# Mutating an antibody Fv against a RimJ/RimL family N-acetyltransferase

The target was a RimJ/RimL family protein N-acetyltransferase from Herbihabitans rhizosphaerae: MTDGVVTLRRWRAGDADLALRIVLESMDHLRPWMVWAEGYDARAAAEFVATCERNWTSGQTFDYQIVVSDVVVGCASLMRRGDPRGMETGYWLHPAHTGHGYATTAAKALTDEAFRLSTVDSVEIVHEIENHPSEAVPRRLGFTRIGEAKMATPPPVSKDGIGVVWRLERVTAA

The starting Fv was: VH: EVQLQQSGPELVKPGASVKMSCKASGYTFNDFFFNWVKQSHGKSLEWIGRIYRNDGDTFYNQKFKGKATLTVDKSSRTAHMELRSLTSADSALYFCVRRDMIPAKEGAYWGQGTTVTVSS VL: DILLTQSPAILSVSPGERVSFSCRASQSVRNLLHWYQQRTNGSPRLVIKYASKLESGIPSRFSGSGSGTDFTLSINSVESEDIADYYCQQKYNGQSTFGGGTKLEIK

This is the structural model for those sequences.
Amino acid sequence: MTDGVVTLRRWRAGDADLALRIVLESMDHLRPWMVWAEGYDARAAAEFVATCERNWTSGQTFDYQIVVSDVVVGCASLMRRGDPRGMETGYWLHPAHTGHGYATTAAKALTDEAFRLSTVDSVEIVHEIENHPSEAVPRRLGFTRIGEAKMATPPPVSKDGIGVVWRLERVTAA
Amino acid sequence: EVQLQQSGPELVKPGASVKMSCKASGYTFNDFFFNWVKQSHGKSLEWIGRIYRNDGDTFYNQKFKGKATLTVDKSSRTAHMELRSLTSADSALYFCVRRDMIPAKEGAYWGQGTTVTVSS
Amino acid sequence: DILLTQSPAILSVSPGERVSFSCRASQSVRNLLHWYQQRTNGSPRLVIKYASKLESGIPSRFSGSGSGTDFTLSINSVESEDIADYYCQQKYNGQSTFGGGTKLEIK
């Protein structure tokens, strides 16, 4: 899947070393916001790509590499959560590649993909309440801030574990 | 240090095929693409396509579909390009180019080129 | 295809002068524009990546600027070793094209 700037490439079991290296290069950027980043090693990377394969087969989660000019610059995901008619998208970027609209482009592509499924009425983006830069992507994409909720897996820096929920509803032709 | 060693020059007849090679050495990192670029007599550069070293996944410039076939031998870190149905327009210098997928090592490493001359 | 137009075709300057190379894209390529140097009988080498990032090992006299459709490569004090052809490359949407090149000569 390609959207001019980015190509979204699926994670495969053979990509474990690639996963390890992109995470380790991004560690200082990721650690405050991603519980799984602490202590990341080769075993964690192998488990990540194996889980990506299983979740792809089950349809539970679709995990992608964000690729720009043949370089992996981050990750993006489209995920099923508790609401059977909703999906959530998430993403992160390597710190050397922020500020160029790559996350916005990836999130848009996955939102459009989700809405190709007739069973999906909405897409959500959730970020920790103090992670103010993360507001830019859902705002640019026209998501509505619908409220706040306790996060199931809050980031390490989160004091209260509160996430901001942004939602986009399917637009139905008249 | 990354090095790309390309096979030697080829003198071939119109209508024939040629297969050239590019061997990567240096870094132990294996998650990279081989890209191929044609440089014609007027020094113009054309991207032919790329192949992922690990799984052989390819993406071609539409102009070169049917003309070029890219393959990779994962164990020897060697990529190959076959050009078929050669004409004088295919006479050129052909470069292989390594593009690592990791931002810390992102760069472009070019081989020395393989000259193909199509002559009757 | 995204067309890259480089101008001028030839730059002829004296040592120590500042020079600028122009590359114009037929549509926006955002920051996905890279610059290469090719000396006579040599292979191209990357000089500037992502419009403005200097490649490791390239002298600091080289710089890049621009985004979208208009891009510039600059050398702030030309040296004799800078005599070469210079190419821009875009990598938008998974495809790649090159400009026609600008030759740098020393008077």

Numbering is sequential along each chain. Binder residues always carry VH or VL, and target residues have no chain prefix. All structures and binding effects here were computed, not measured.

In the starting model, VH CDR3 lay against the helix bearing L18, R21, I22 and E25 and paired its backbone with V72. Both chains surrounded the S69–D70 loop, while VL also reached G4, V5 and the stretch from H97 to Y102. Each mutant was built on the running best, initially this Fv, and compared with it.

1. Applied to the starting Fv, VL Y50→H was predicted to be highly detrimental to binding. The tyrosine had rested against S69 and H97. A smaller, more polar ring may have covered them poorly, but the mutant could not be placed reliably on the target.

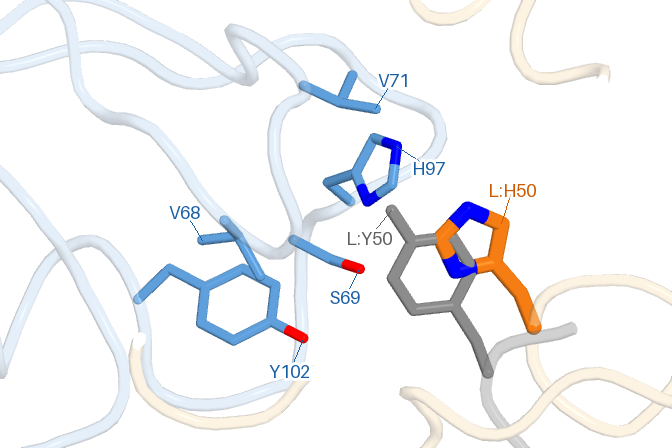
VL Y50→H near V68, S69, V71, H97 and Y102, with the old side chain gray, the new one orange and target residues blue. These views use one predicted model apiece and draw its polar contacts as dashes; the text goes by what most predictions agree on, which may be fewer bonds.

2. By the model's reckoning, VH E106→Q gave a weaker binder than the running best. Glutamate had touched V71 and hydrogen-bonded to H97, whereas glutamine held neither contact. Their similar size suggested that the carboxylate was the better partner for this histidine.

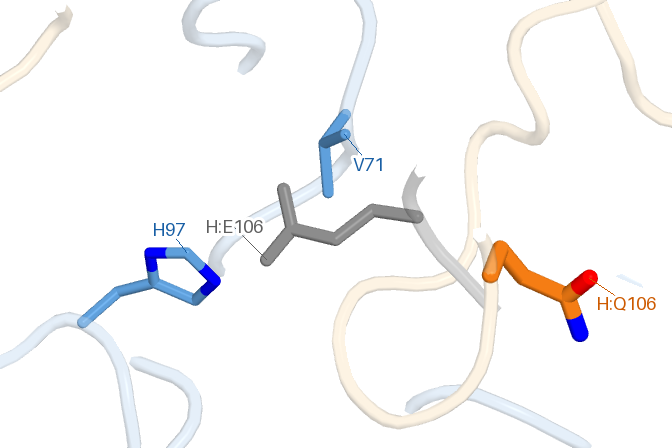
VH E106→Q with target V71 and H97.

3. Following VL Y92→W, the Fv was expected to bind more strongly, and it became the running best. Both rings lay against G4 and V5, but the broader indole probably covered this loop better. Elsewhere, VH N35 gained a hydrogen bond to D70 and VH R99 one to S69, while VL N31 lost its bond to H100.

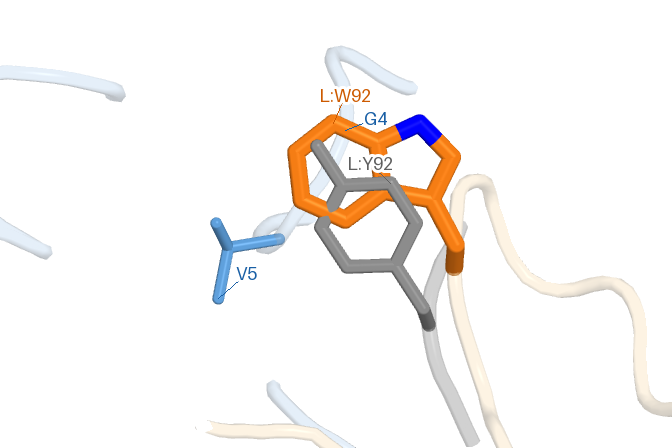
VL Y92→W with target G4 and V5.

4. Engineered into the running best, VH P103→H greatly loosened predicted binding. Proline had nestled among I22, V71, H94 and H97, and the mutant had no dependable bound arrangement. Histidine may have been too bulky for that pocket, and it lacked proline's restraint on the loop backbone.

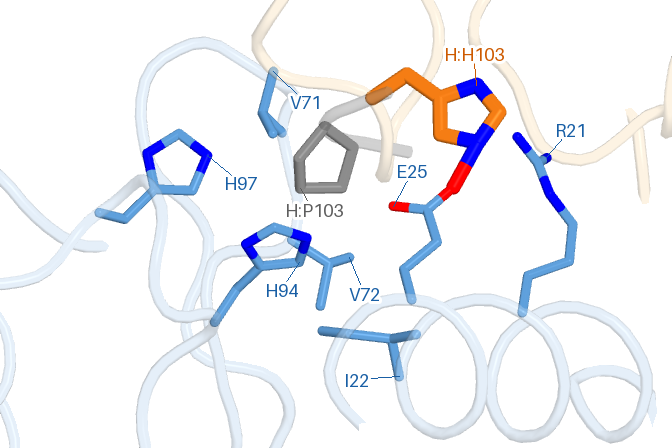
VH P103→H with target I22, V71, H94 and H97.

5. Modelled binding under VL R30→K plus VL N31→G was severely impaired. Arginine had touched V5 and hydrogen-bonded to T105 and the H100 backbone, while asparagine had bonded to Y102. Neither replacement kept a stable contact. Losing this polar network was the likely cause, though the two mutations' shares could not be separated.

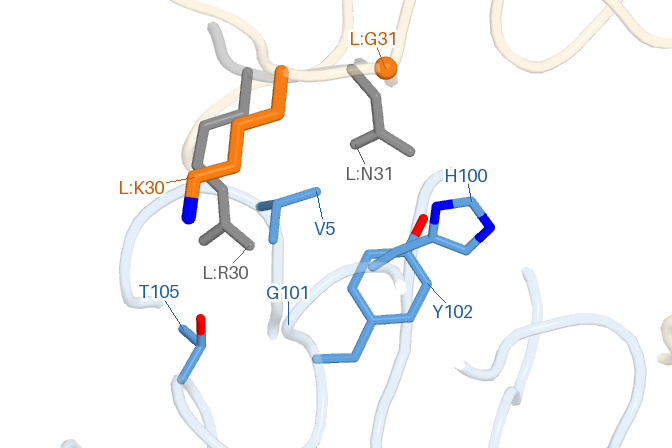
VL R30→K and VL N31→G with target V5, H100, Y102 and T105.

6. VH A104→K was predicted to be very harmful to binding. Like alanine, lysine touched E25 and hydrogen-bonded to it through the backbone, but it formed no salt bridge despite the opposite charges. The contacts did not explain the loss.

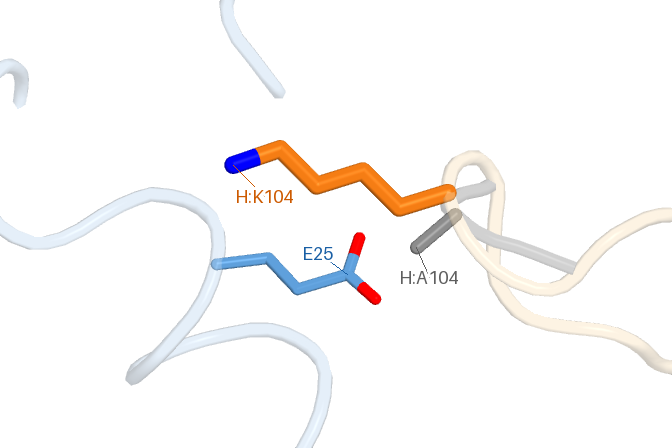
VH A104→K with target E25.

7. The model rated the VH F33→S mutant about as good a binder as the running best, and it was not kept. Phenylalanine had leaned on D70, which serine only grazed. An aromatic ring against this carboxylate apparently contributed little.

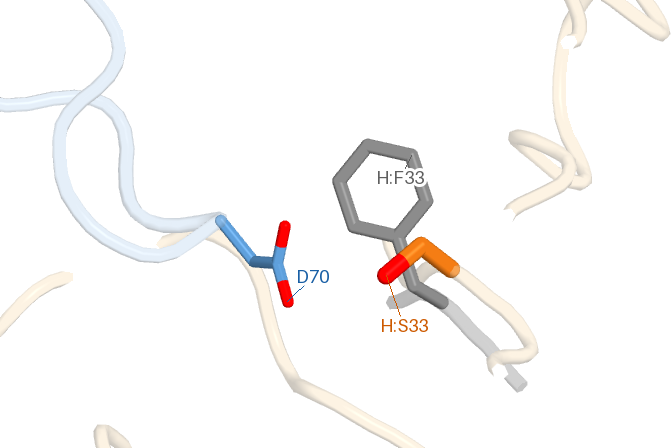
VH F33→S with target D70.

8. After VL N93→D, the Fv was computed to bind far more weakly. The backbone pairing with G4 survived, but a second hydrogen bond to the G4 backbone disappeared, as did contact with T2. Asparagine's amide can donate a hydrogen bond to a carbonyl and aspartate cannot, which plausibly explained the drop.

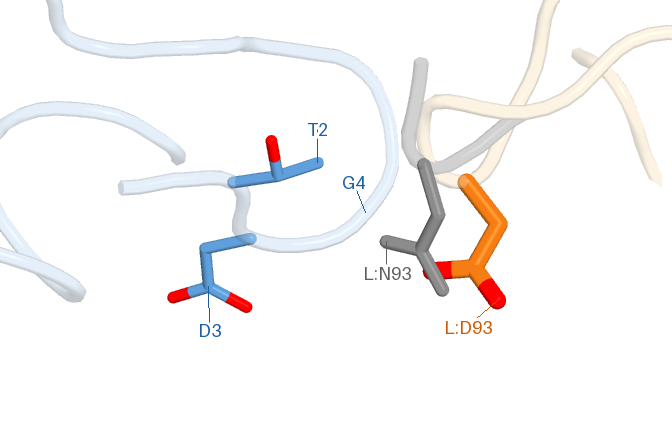
VL N93→D with target T2, D3 and G4.

9. Introducing VH P103→L sharply loosened modelled binding. Proline's fit among I22, V71, H94 and H97 gave way to a complex too uncertain to interpret. Since both leucine and histidine fared badly, the position seemed to need proline's compact, rigid ring, and hydrophobicity alone did not suffice.

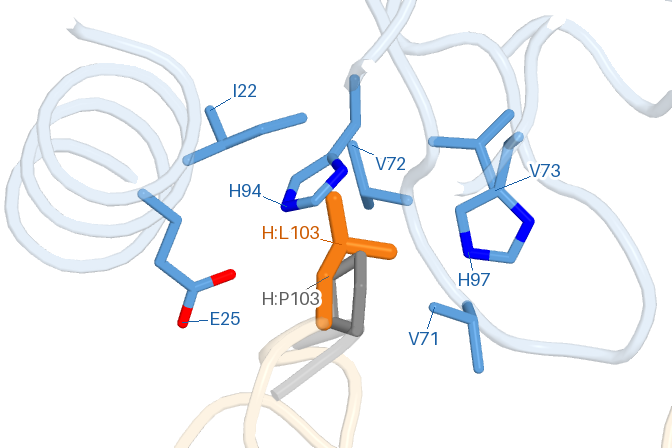
VH P103→L with target I22, V71, H94 and H97.

10. Predicted binding under VH D31→H was improved, and the mutation was carried forward. Aspartate had sat close to the acidic D15 and D17. Histidine kept the L18 contact and added one with D17, while VH Y52 gained a hydrogen bond to D15. Relief of charge repulsion was the likeliest reason for the gain.

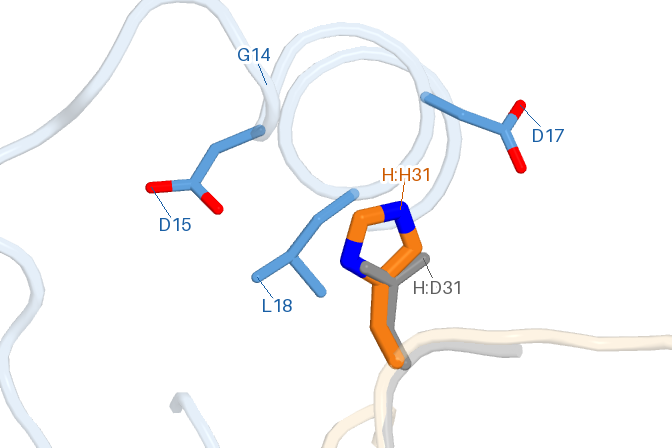
VH D31→H with target G14, D15, D17 and L18.

11. Applied to the new running best, VH A104→K was again predicted to be highly detrimental. Lysine kept the backbone hydrogen bond to E25 and added packing there, but VH R99 lost its salt bridge to D70. Two poor results suggested that the long, charged side chain unsettled the loop, although no lost contact was common to both.

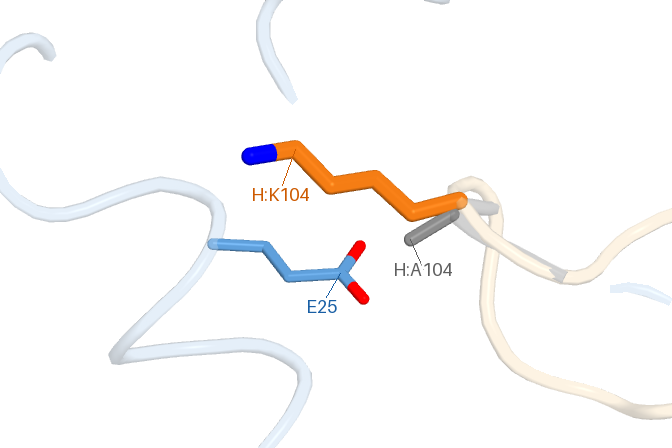
VH A104→K with target E25.

12. By the model's estimate, VH D100→L made a much weaker binder. Aspartate had only brushed D70 and V71, and the mutant had no trustworthy placement, so direct contacts offered no explanation. The aspartate may have helped to shape VH CDR3.

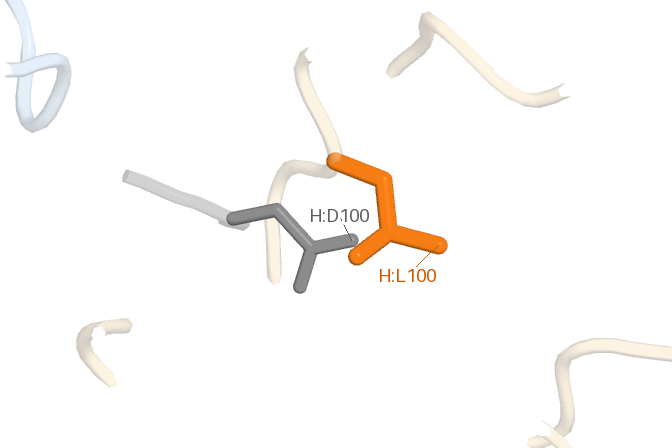
VH D100→L, overlaid on the running best's pose.

13. Following VH I102→L, the Fv was expected to bind about as strongly as before, and isoleucine stayed. Leucine touched R21 and E25 in addition to I22, which isoleucine already reached. This helix face seemed to accept either aliphatic shape, and the extra contacts brought no clear advantage.

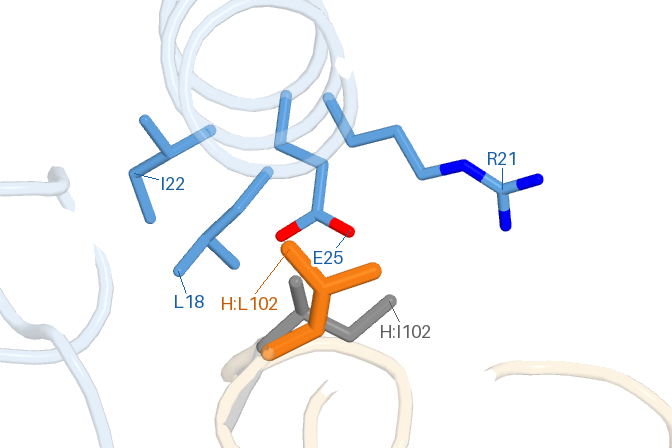
VH I102→L with target L18, R21, I22 and E25.

14. Built into the running best, VH D100→H loosened computed binding. Both residues scarcely reached D70 and V71, but neighbouring VH R99 lost its salt bridge to D70 and a hydrogen bond to S69. Together with the leucine result, this pointed to an indirect role for aspartate, perhaps in positioning that arginine.

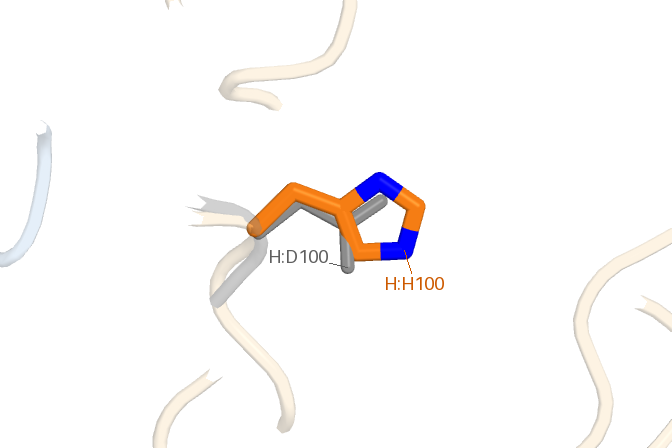
Close-up of VH D100→H.

15. With VL L32→I and VL Y50→R, predicted binding was improved, and both mutations were kept. Isoleucine touched V68 as well as V5, while arginine retained tyrosine's contact with H97 but not S69. VL R30 and VL N31 gained hydrogen bonds to the G101 backbone and H100, respectively, although VH R50 lost its D70 salt bridge and VH E106 its H97 bond. Neither mutation was tested alone, so the credit belonged to the pair.

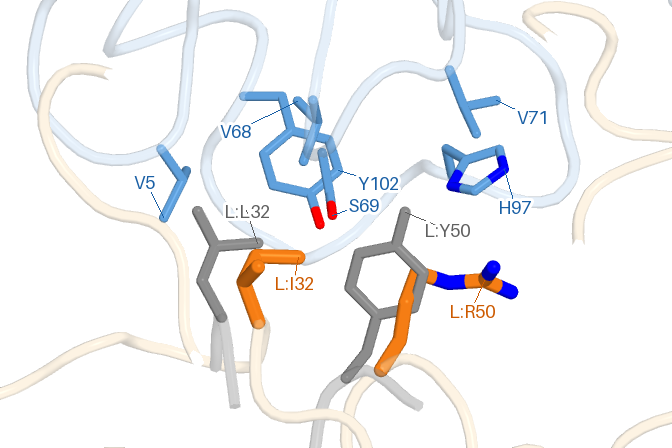
VL L32→I and VL Y50→R with target V5, V68, S69 and H97.

16. The model judged the mutant combining VL K91→R and VL W92→D a weaker binder than the running best. Arginine preserved the D70 salt bridge and added contact with S69, while aspartate touched G4 but no longer V5. Losing the aromatic cover was a plausible cause, given tryptophan's earlier benefit, but the pairing left this unproven.

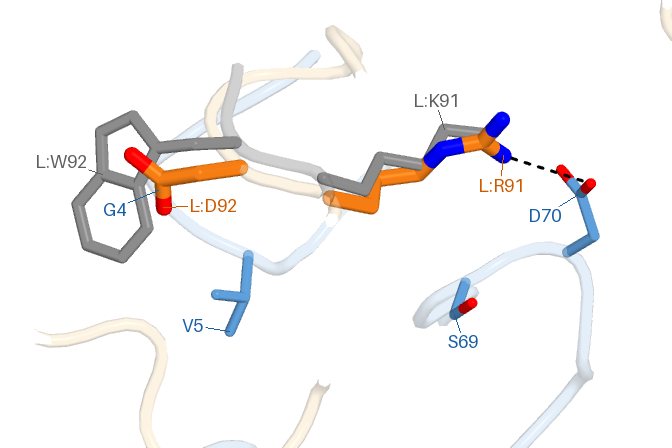
VL K91→R and VL W92→D with target G4, V5, S69 and D70.

17. After VH N35→G, the Fv was predicted to bind more weakly. Glycine had no side chain to maintain the hydrogen bond to D70. VH R50 regained its salt bridge there, but VH D55 and VH D57 lost theirs to R9, suggesting that asparagine had helped to seat VH.

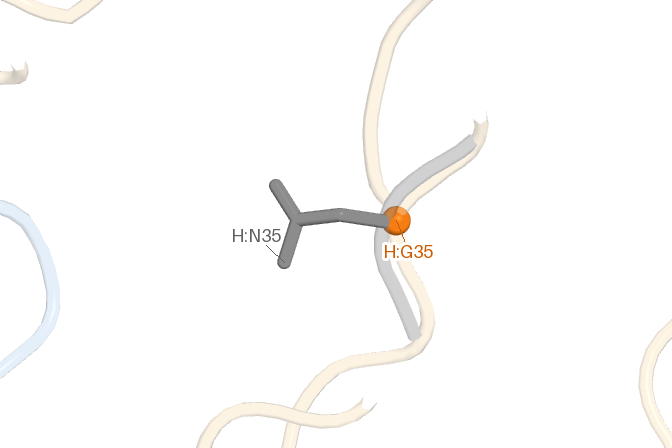
VH N35→G, with the earlier binder overlaid on the mutant's pose.

The best design overall carried VH D31→H, VL L32→I, VL Y50→R and VL Y92→W, and was predicted to bind far better than the starting Fv: VH: EVQLQQSGPELVKPGASVKMSCKASGYTFNHFFFNWVKQSHGKSLEWIGRIYRNDGDTFYNQKFKGKATLTVDKSSRTAHMELRSLTSADSALYFCVRRDMIPAKEGAYWGQGTTVTVSS VL: DILLTQSPAILSVSPGERVSFSCRASQSVRNILHWYQQRTNGSPRLVIKRASKLESGIPSRFSGSGSGTDFTLSINSVESEDIADYYCQQKWNGQSTFGGGTKLEIK

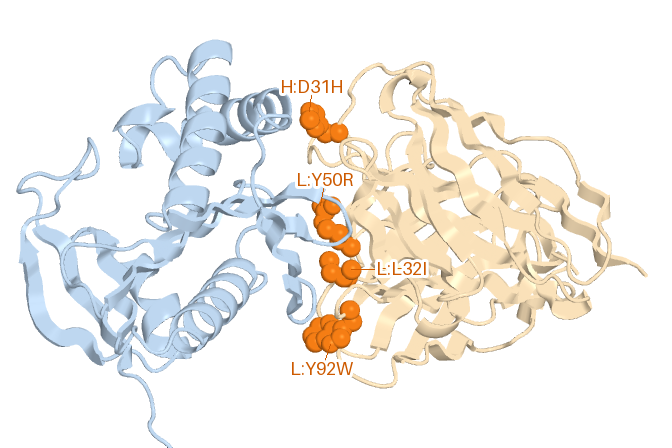
The final complex, with the target pale blue, the binder pale orange and the side chains changed from the start as orange spheres.

The predictions favored a VH CDR3 that kept VH P103 in the pocket of I22, V71, H94 and H97, with small VH A104 beside E25 and VH D100 in apparent support. They favored polar partners around D70, which was held by VH N35, VH R99 and VL K91, and glutamate over glutamine at VH position 106. Near D15 and D17, VH H31 did better than an acid. VH F33 and VH I102 each tolerated the one replacement tried.

In VL, the predictions favored the broad ring of VL W92 over G4 and V5, the amide of VL N93 at the G4 backbone, and the hydrogen-bonding pair VL R30 and VL N31 along H100 to T105. Branched VL I32 and long, basic VL R50 were favored together. They argued against histidine at VL position 50, acids facing G4, bulkier residues at VH positions 103 and 104, and replacing VH D100 merely because it made little contact.